# Matching a Minibinder to an ArsR-Type Protein Surface

A surface rich in leucine and isoleucine but bordered by charges poses two chemical problems. A binder must cover the nonpolar patches closely enough to exclude water, and it must accommodate charged groups that already have water as a partner. The target here, an HTH arsR-type domain-containing protein (possibly one domain of it), offers such a surface to a three-helix minibinder of 68 residues.

Target sequence: MEEKILRLLRENSYSISDISRKIKGDRRTVSKSLEKLNQNGLVEFRNVGMAKLWYLSKSPLLGLLKNKKTGSLIKSLLDNPLDGISIIDENKNLIWMNEKMRKKLGNKKWGKCYEVLAGKSVNCPHCTALKSLQSSKSLVSKGTINNSKYDFITVPLKDKKLFVEIIRNI

Starting binder: RRSAAEIFLELLEAVVRGSLDDPEARRKFEELRPLVEEWFRRYGPEVFAGYTESEVADLFIDVLRAAQ

Modelled complex:
């Protein structure tokens, strides 16, 4: 039931009546399936007059946060105040920073990692050292930001164009 | 070809790698793994059909933003 609903909603948004008719499903069973899918963050609805129009979530991985078991564990794992964490694309653009990094850097404009993190106009040494690696094994380098010393741990995402950068100050 | 589950868990492990030196954090990550795998087994084929690894990574960023 849920698979048929998800497959159908890839095409368009639909009311429960349209869903029931198109998948040839009992309305009560379809309603229960939609509620379950919604609780798992996989479908959403908007109100159009008195009707609900159901559609696929645009951020379906958020369903893992809405799930009580997985959400609690994910949040517990991410609640780590020890490290600054950033995600950088292949062109060295900062895509995301954790709260610890944002507080350390303030409300600086997003841009190239070496500009935002180190105030440089060119690549940082630690960023250059990682480009040749294809393994998931971390690469550690040392650097300085605003006269403070840091360990930089950079983890490439295998076969992909993203890098996780962990900045540790002890 | 890696599944979306494998990509999600690899990305999460990379982000929390420094914390996994703590045995309690390691235990939590290993407890999470089969739950994530089951969630993706149930919903993944229909929801993530046609997503590239880059697109899954973008969705992972949404998770990080929502959790922080």
């Amino acid at each position: 039931m849920e698979e048929k609903i998800l497959r159908l909603l890839r095409e368009n948004s639909y009311s429960i009546s349209d869903i029931s008719r198109k998948i040839k499903g009992d309305r009560r069973t379809v309603s229960k399936s939609l509620e379950k899918l919604n609780q798992n963050g996989l479908v959403e609805f908007r109100n159009v007059g008195m009707a609900k129009l159901w559609y696929l979530s645009k951020s379906p991985l958020l369903g893992l946060l809405k799930n009580k078991k997985t959400g609690s564990l994910i949040k517990s794992l991410l609640d780590n105040p020890l490290d600054g964490i950033s995600i950088i694309d292949e062109n060295k653009n900062l895509i995301w920073m954790n709260e610890k990094m944002r507080k350390k850097l303030g409300n600086k404009k997003w841009g190239k990692c070496y500009e935002v993190l180190a105030g440089k106009s060119v690549n940082c040494p630690h960023c250059t050292a990682l480009k040749s690696l294809q393994s998931s094994k971390s690469l550690v380098s040392k650097g300085t930001i605003n006269n403070s010393k840091y360990d930089f741990i950079t983890v490439p995402l295998k076969d992909k164009k993203l890098f996780v950068e962990i900045i540790r100050n002890i | 070809r890696r599944s979306a589950a494998e990509i999600f868990l690899e990305l999460l492990e990379a982000v929390v790698r420094g914390s996994l030196d703590d045995p309690e954090a390691r235990r939590k990550f290993e407890e999470l793994r089969p739950l994530v795998e089951e969630w993706f087994r149930r919903y993944g084929p229909e929801v993530f059909a046609g997503y590239t690894e880059s697109e899954v990574a973008d969705l992972f960023i949404d998770v990080l933003r929502a959790a922080q």

All structures and effects on binding are computed, reflecting a model's assessment of the interface, and none is measured.

At the outset, the binder's helices cover a nonpolar stretch that includes target Leu61, Leu64, Ile74 and Leu77, while binder Glu46 pairs with target Arg7 and Arg10. Each candidate makes one replacement in the template, meaning the best design so far, and is compared with it.

## 1. Ser54Glu

Binder Ser54, in the third helix, only grazes target Lys160. Replacing it with glutamate tightens the predicted hold on the target.

Glu54 forms a salt bridge with that lysine, although binder Ile61 loses contact with target Ile95. The longer, negatively charged side chain probably helps by reaching a positive charge that serine cannot pair with. This candidate becomes the template.

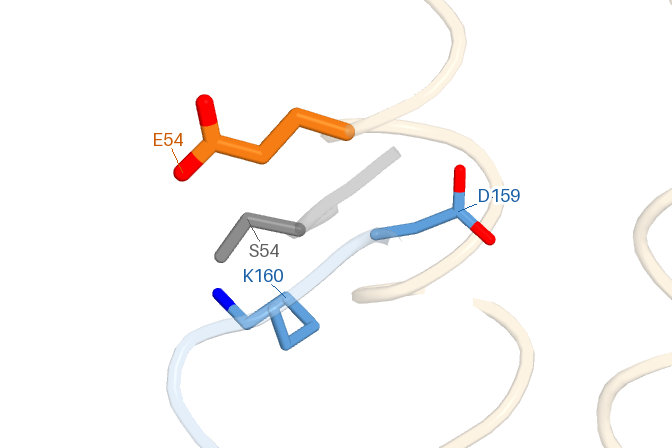
Ser54Glu beside target Asp159 and Lys160, with the old side chain gray, the new one orange and target residues blue. Dashes in these pictures mark polar contacts in a single prediction; the discussion ignores those that don't recur across predictions.

## 2. Pro34Arg

Binder Pro34, in the second helix, has no consistent contact with the target. Pro34Arg is predicted to be neutral for binding.

Arginine finds no lasting partner either, and nonpolar contacts elsewhere are both gained and lost. Removing a proline can regularize a helix, but any such benefit seems not to reach the interface. The template keeps proline.

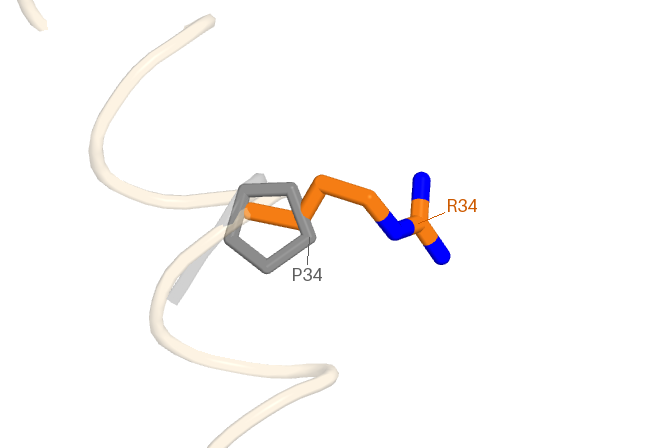
Pro34Arg, with no target residue near enough to be drawn.

## 3. Ala57Gln

Binder Ala57, in the third helix, rests against target Asp159 and Lys160. Predicted binding strength for Ala57Gln is level with the template's.

Glutamine lies against target Leu162 instead. Binder Ile61 regains target Ile95, while binder Asp58 loses its salt bridge to target Lys160. These changes may offset one another, and alanine stays.

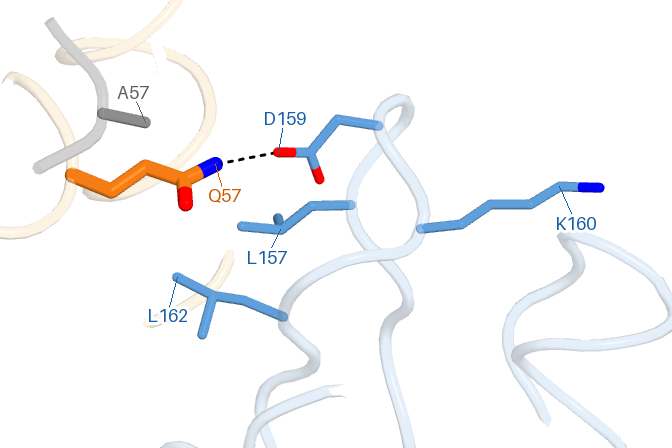
Ala57Gln among target Leu157, Asp159, Lys160 and Leu162.

## 4. Phe8Tyr

In the template, Phe8 of the first helix nestles against target Leu64 and Ile74. If we introduce Phe8Tyr, the model shows looser binding.

Tyrosine touches target Leu61 and Leu64 but leaves Ile74. Several distant contacts also lapse, including the salt bridge from binder Asp58 to target Lys160. The likely difficulty is the added hydroxyl, which needs room and a hydrogen-bonding partner among purely nonpolar side chains. Phenylalanine is retained.

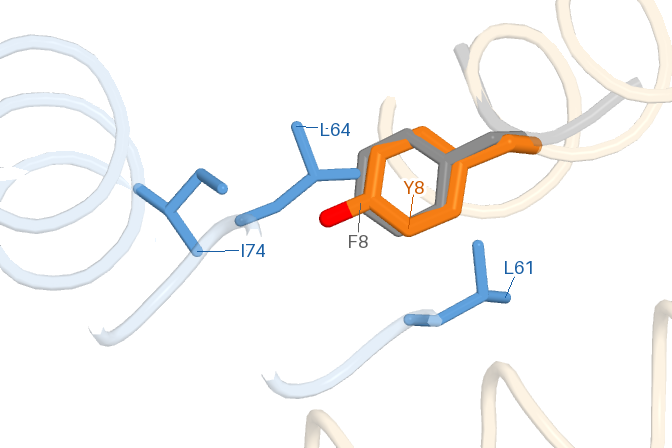
Phe8Tyr with target Leu61, Leu64 and Ile74.

## 5. Val56Ile

Binder Val56, in the third helix, makes marginal contact with target Leu61. The expected effect of Val56Ile is that binding gets neither stronger nor weaker.

Isoleucine reaches that leucine no better. Extra hydrocarbon helps mainly when it buries more surface, which it apparently fails to do here. Valine remains.

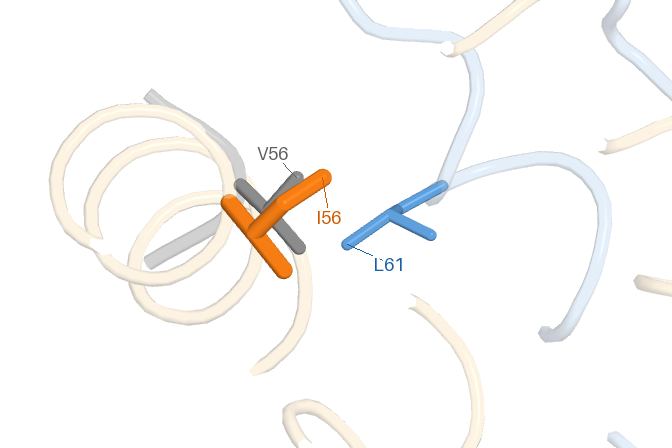
Val56Ile near target Leu61.

## 6. Arg65Glu

Binder Arg65, also in the third helix, brushes target Ile95 and Trp96 in the template. Reversing its charge with glutamate leaves the modelled hold neither tighter nor looser.

Glu65 hydrogen-bonds to target Trp96 and forms a salt bridge with target Arg102. Elsewhere, nonpolar contacts shift and binder Asp21 loses its salt bridge to target Arg168. One ion pair may simply be traded for another, and the replacement is not adopted.

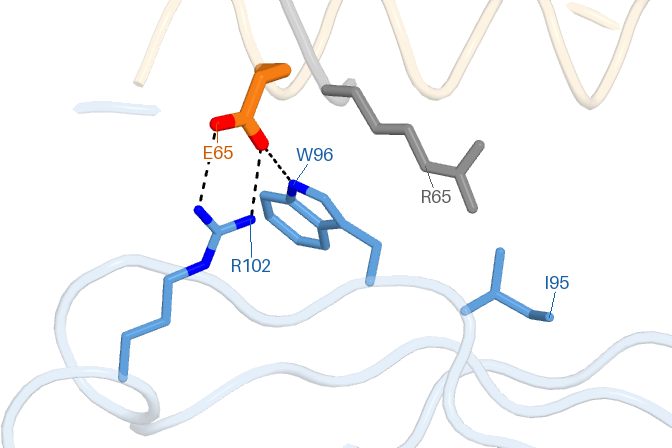
Arg65Glu with target Ile95, Trp96 and Arg102.

## 7. Phe40Tyr

Binder Phe40, in the second helix, lies against target Leu61 and Leu64. Phe40Tyr is computed to be neutral for binding.

Tyrosine keeps no persistent target contact, but binder Val36 now meets target Leu64 and binder Tyr51 meets target Pro60. Other residues may thus cover for the lost ring contacts, so the same replacement can cost less here than at position 8. The template is unchanged.

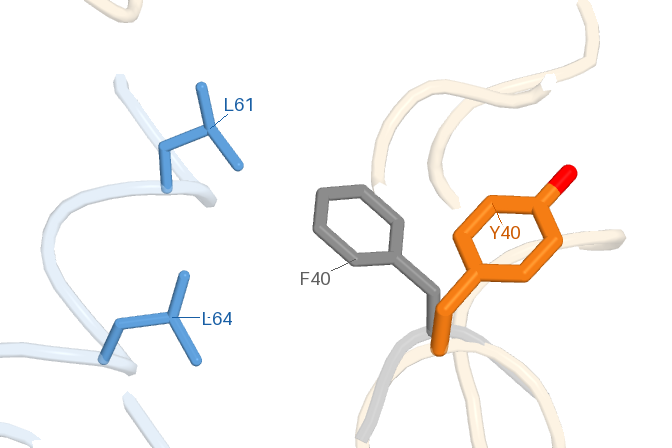
Phe40Tyr near target Leu61 and Leu64.

## 8. Leu11Val

Binder Leu11, in the first helix, leans on target Leu157. Predicted binding strength for Leu11Val is lower than for the template.

Valine scarcely reaches Leu157. Binder Val15 also loses target Trp96, and binder Arg2 comes near the like charge of target Lys158. The shorter side chain probably gives up a contact without offering another in exchange, and its branching next to the backbone suits a helix less well. The candidate is set aside.

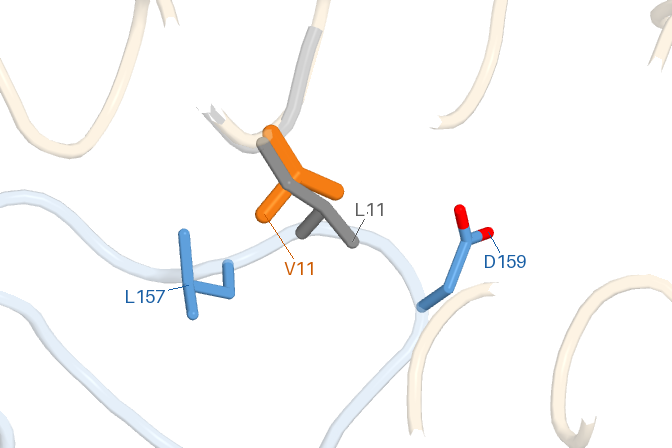
Leu11Val beside target Leu157 and Asp159.

## 9. Arg17Ala

Binder Arg17, in the first helix, lightly touches target Val155 and Ile166. If we introduce Arg17Ala, modelled binding holds steady.

Alanine has similarly faint contact with both, and binder Ser19 gains a hydrogen bond to target Asp83. Since most of the arginine can be removed without evident cost, it seems to contribute little. The template keeps it.

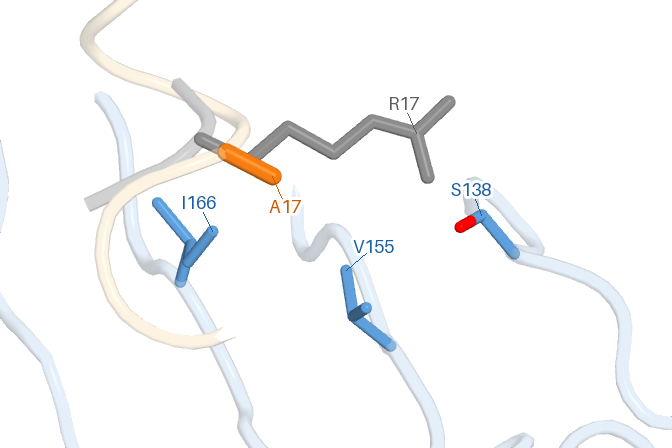
Arg17Ala with target Ser138, Val155 and Ile166.

## 10. Asp62Ser

Binder Asp62, in the third helix, hydrogen-bonds to target Ser59. Asp62Ser is expected to make binding neither stronger nor weaker.

Serine gives up that bond and only skims target Leu62, while binder Ser19 again bonds to target Asp83. The original hydrogen bond may be worth little more than the bonds its partners can make with water. Aspartate stays.

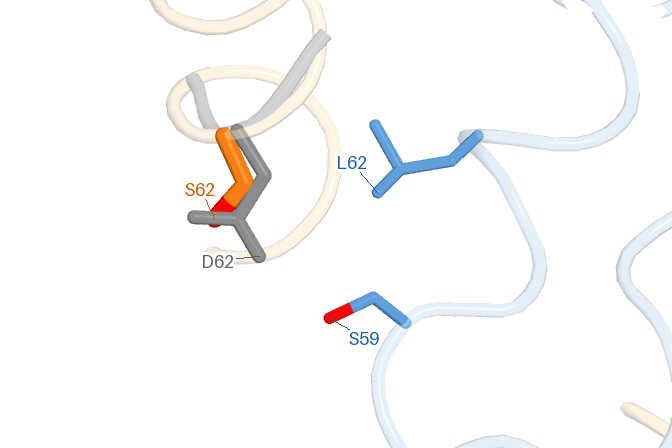
Asp62Ser next to target Ser59 and Leu62.

## 11. Tyr51Arg

Binder Tyr51, in the loop between the second and third helices, has glancing contact with target Ser57, Lys58 and Pro60. Changing it to arginine neither tightens nor loosens the predicted hold.

Arginine retains only a faint touch on target Pro60 and forms no salt bridge. Neither side chain appears engaged enough to matter, and the replacement is not carried forward.

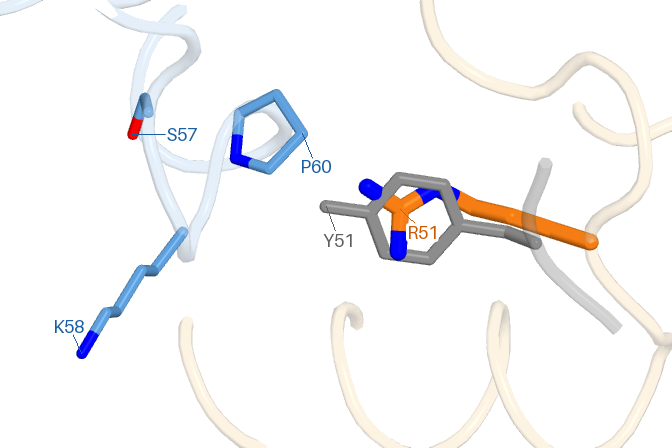
Tyr51Arg near target Ser57, Lys58 and Pro60.

## 12. Asp62Tyr

This candidate puts an aromatic ring in place of binder Asp62, the hydrogen-bond partner of target Ser59. Asp62Tyr is predicted to be neutral for binding.

Tyrosine loses the bond and sits loosely by target Ser59 and Leu62. With small, large and charged side chains all tolerated, position 62 looks like a permissive edge of the interface. The template stands.

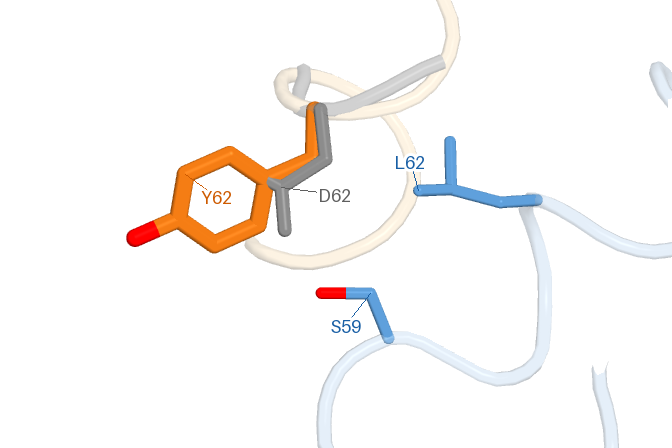
Asp62Tyr alongside target Ser59 and Leu62.

## 13. Tyr43Phe

Binder Tyr43, in the second helix, covers target Leu37 and Leu42. Computed binding strength for Tyr43Phe matches the template's.

Phenylalanine preserves both contacts. This suggests that the ring does the work against these leucines and the hydroxyl is dispensable. With no predicted gain, tyrosine is kept.

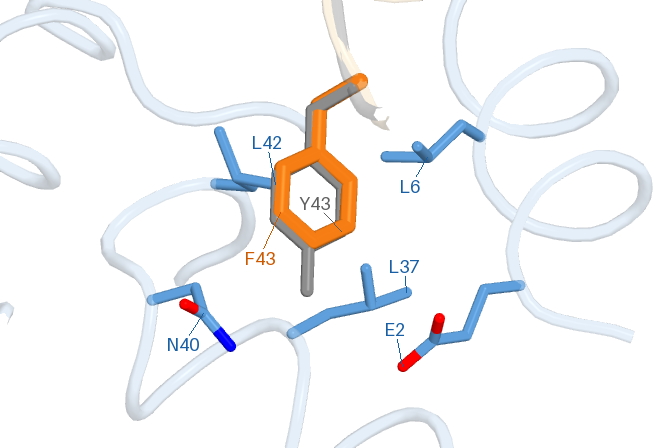
Tyr43Phe among target Glu2, Leu6, Leu37, Asn40 and Leu42.

## 14. Glu31Gln

Binder Glu31, in the second helix, forms a salt bridge with target Lys69 and rests on target Leu73. If we introduce Glu31Gln, predicted binding stays steady.

The uncharged amide loses the bridge and largely withdraws from the leucine. An ion pair screened by water can be worth little, which may be the case here, though the contacts alone do not explain the tolerance. Glutamate remains.

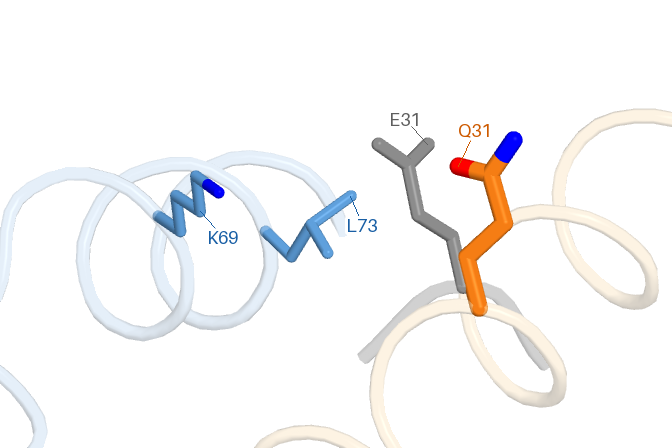
Glu31Gln with target Lys69 and Leu73.

## 15. Ala49Ile

Binder Ala49, in the loop after the second helix, sits against target Arg10. The likely effect of Ala49Ile, in the model, is that binding neither strengthens nor weakens.

Isoleucine meets the same arginine, and binder Tyr43 gains a hydrogen bond to target Asn40. A flexible, charged neighbor presumably offers little additional nonpolar surface to bury. Alanine is retained.

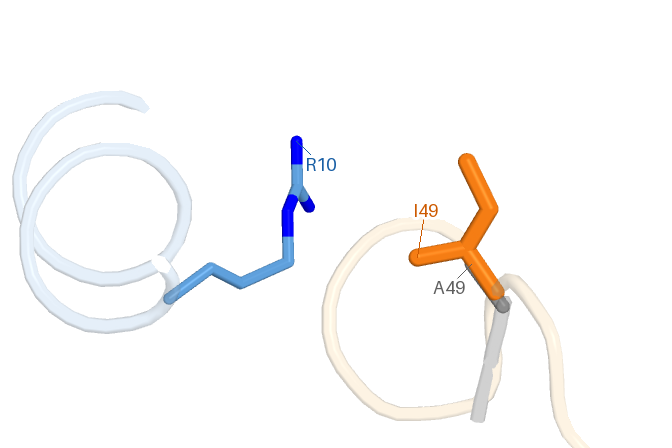
Ala49Ile beside target Arg10.

## 16. Leu32Tyr

Binder Leu32, in the second helix, fits against target Thr70, Leu73 and Ile74. Enlarging it to tyrosine leaves the computed hold no tighter and no looser.

The ring keeps those neighbors and adds target Leu77, but binder Phe8 loses target Ile74, among other losses. The larger residue may redistribute the packing without improving it. The template keeps leucine.

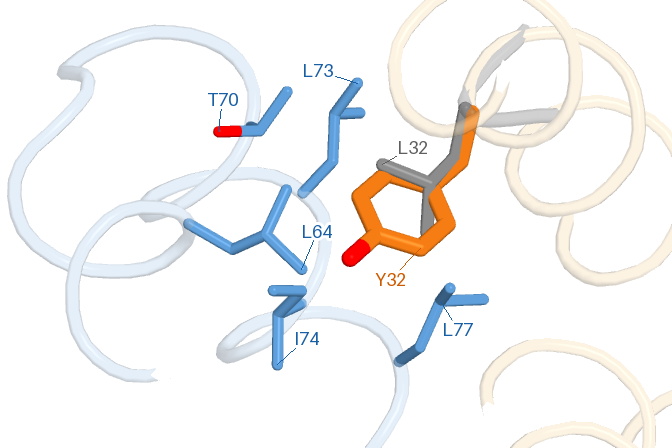
Leu32Tyr with target Leu64, Thr70, Leu73, Ile74 and Leu77.

## 17. Leu11Asn

Here a polar amide replaces binder Leu11, the first-helix residue lying against target Leu157. Leu11Asn is predicted to be favorable for binding.

Asparagine exchanges the nonpolar contact for a hydrogen bond to target Asp159. Binder Ser19 also bonds to target Asp83, but it does so in neutral candidates too, making the bond from Asn11 the likelier cause. Valine and asparagine both give up the packing on Leu157, yet only asparagine can engage the nearby carboxylate. This candidate becomes the template.

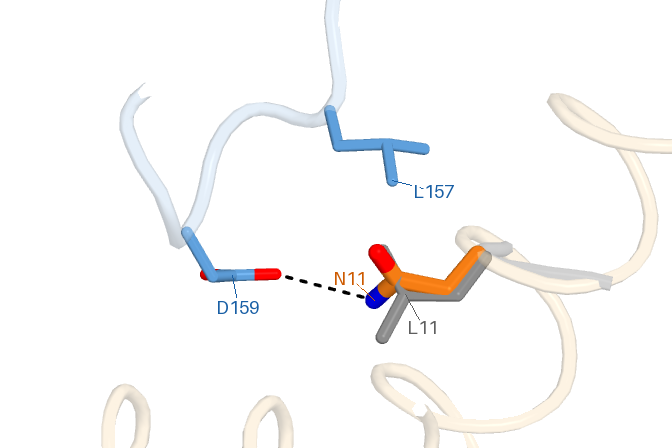
Leu11Asn near target Leu157 and Asp159.

## What the target asks of a binder

The best design carries Ser54Glu and Leu11Asn. It is predicted to bind better than the starting design, and its interface is modelled with confidence.

Final binder: RRSAAEIFLENLEAVVRGSLDDPEARRKFEELRPLVEEWFRRYGPEVFAGYTEEEVADLFIDVLRAAQ

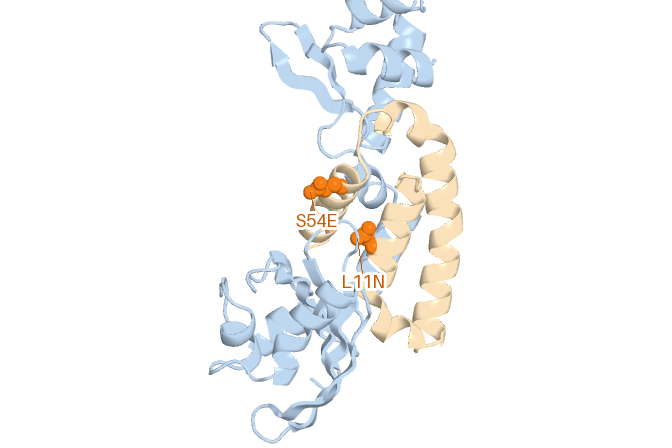
The final complex, with the target pale blue, the binder pale orange and side chains that differ from the start as orange spheres.

The predictions favor a broad nonpolar footprint. Binder Phe8, Trp39, Phe40, Phe48, Leu59 and Val63 gather around target Leu61, while binder Val16, Phe29 and Leu32 cover the target helix bearing Leu73, Ile74 and Leu77. Binder Glu46 supplies a negative charge for target Arg7 and Arg10. Most of these positions are untested, so their importance is inferred from contacts. Among those tested, position 8 prefers phenylalanine to tyrosine, position 43 accepts either ring, and positions 32 and 40 tolerate tyrosine.

Both predicted gains come at the target loop bearing Asp159 and Lys160, which favors a hydrogen-bonding amide at binder position 11 and a carboxylate at position 54. Polar pairs are not rewarded everywhere, since adding them at position 65 or removing them at 31 and 62 changes little, as does extra bulk at 49, 56 and 57. The predictions argue against a hydroxyl on the ring at position 8, and against shortening position 11 without giving it a polar group that can reach the target.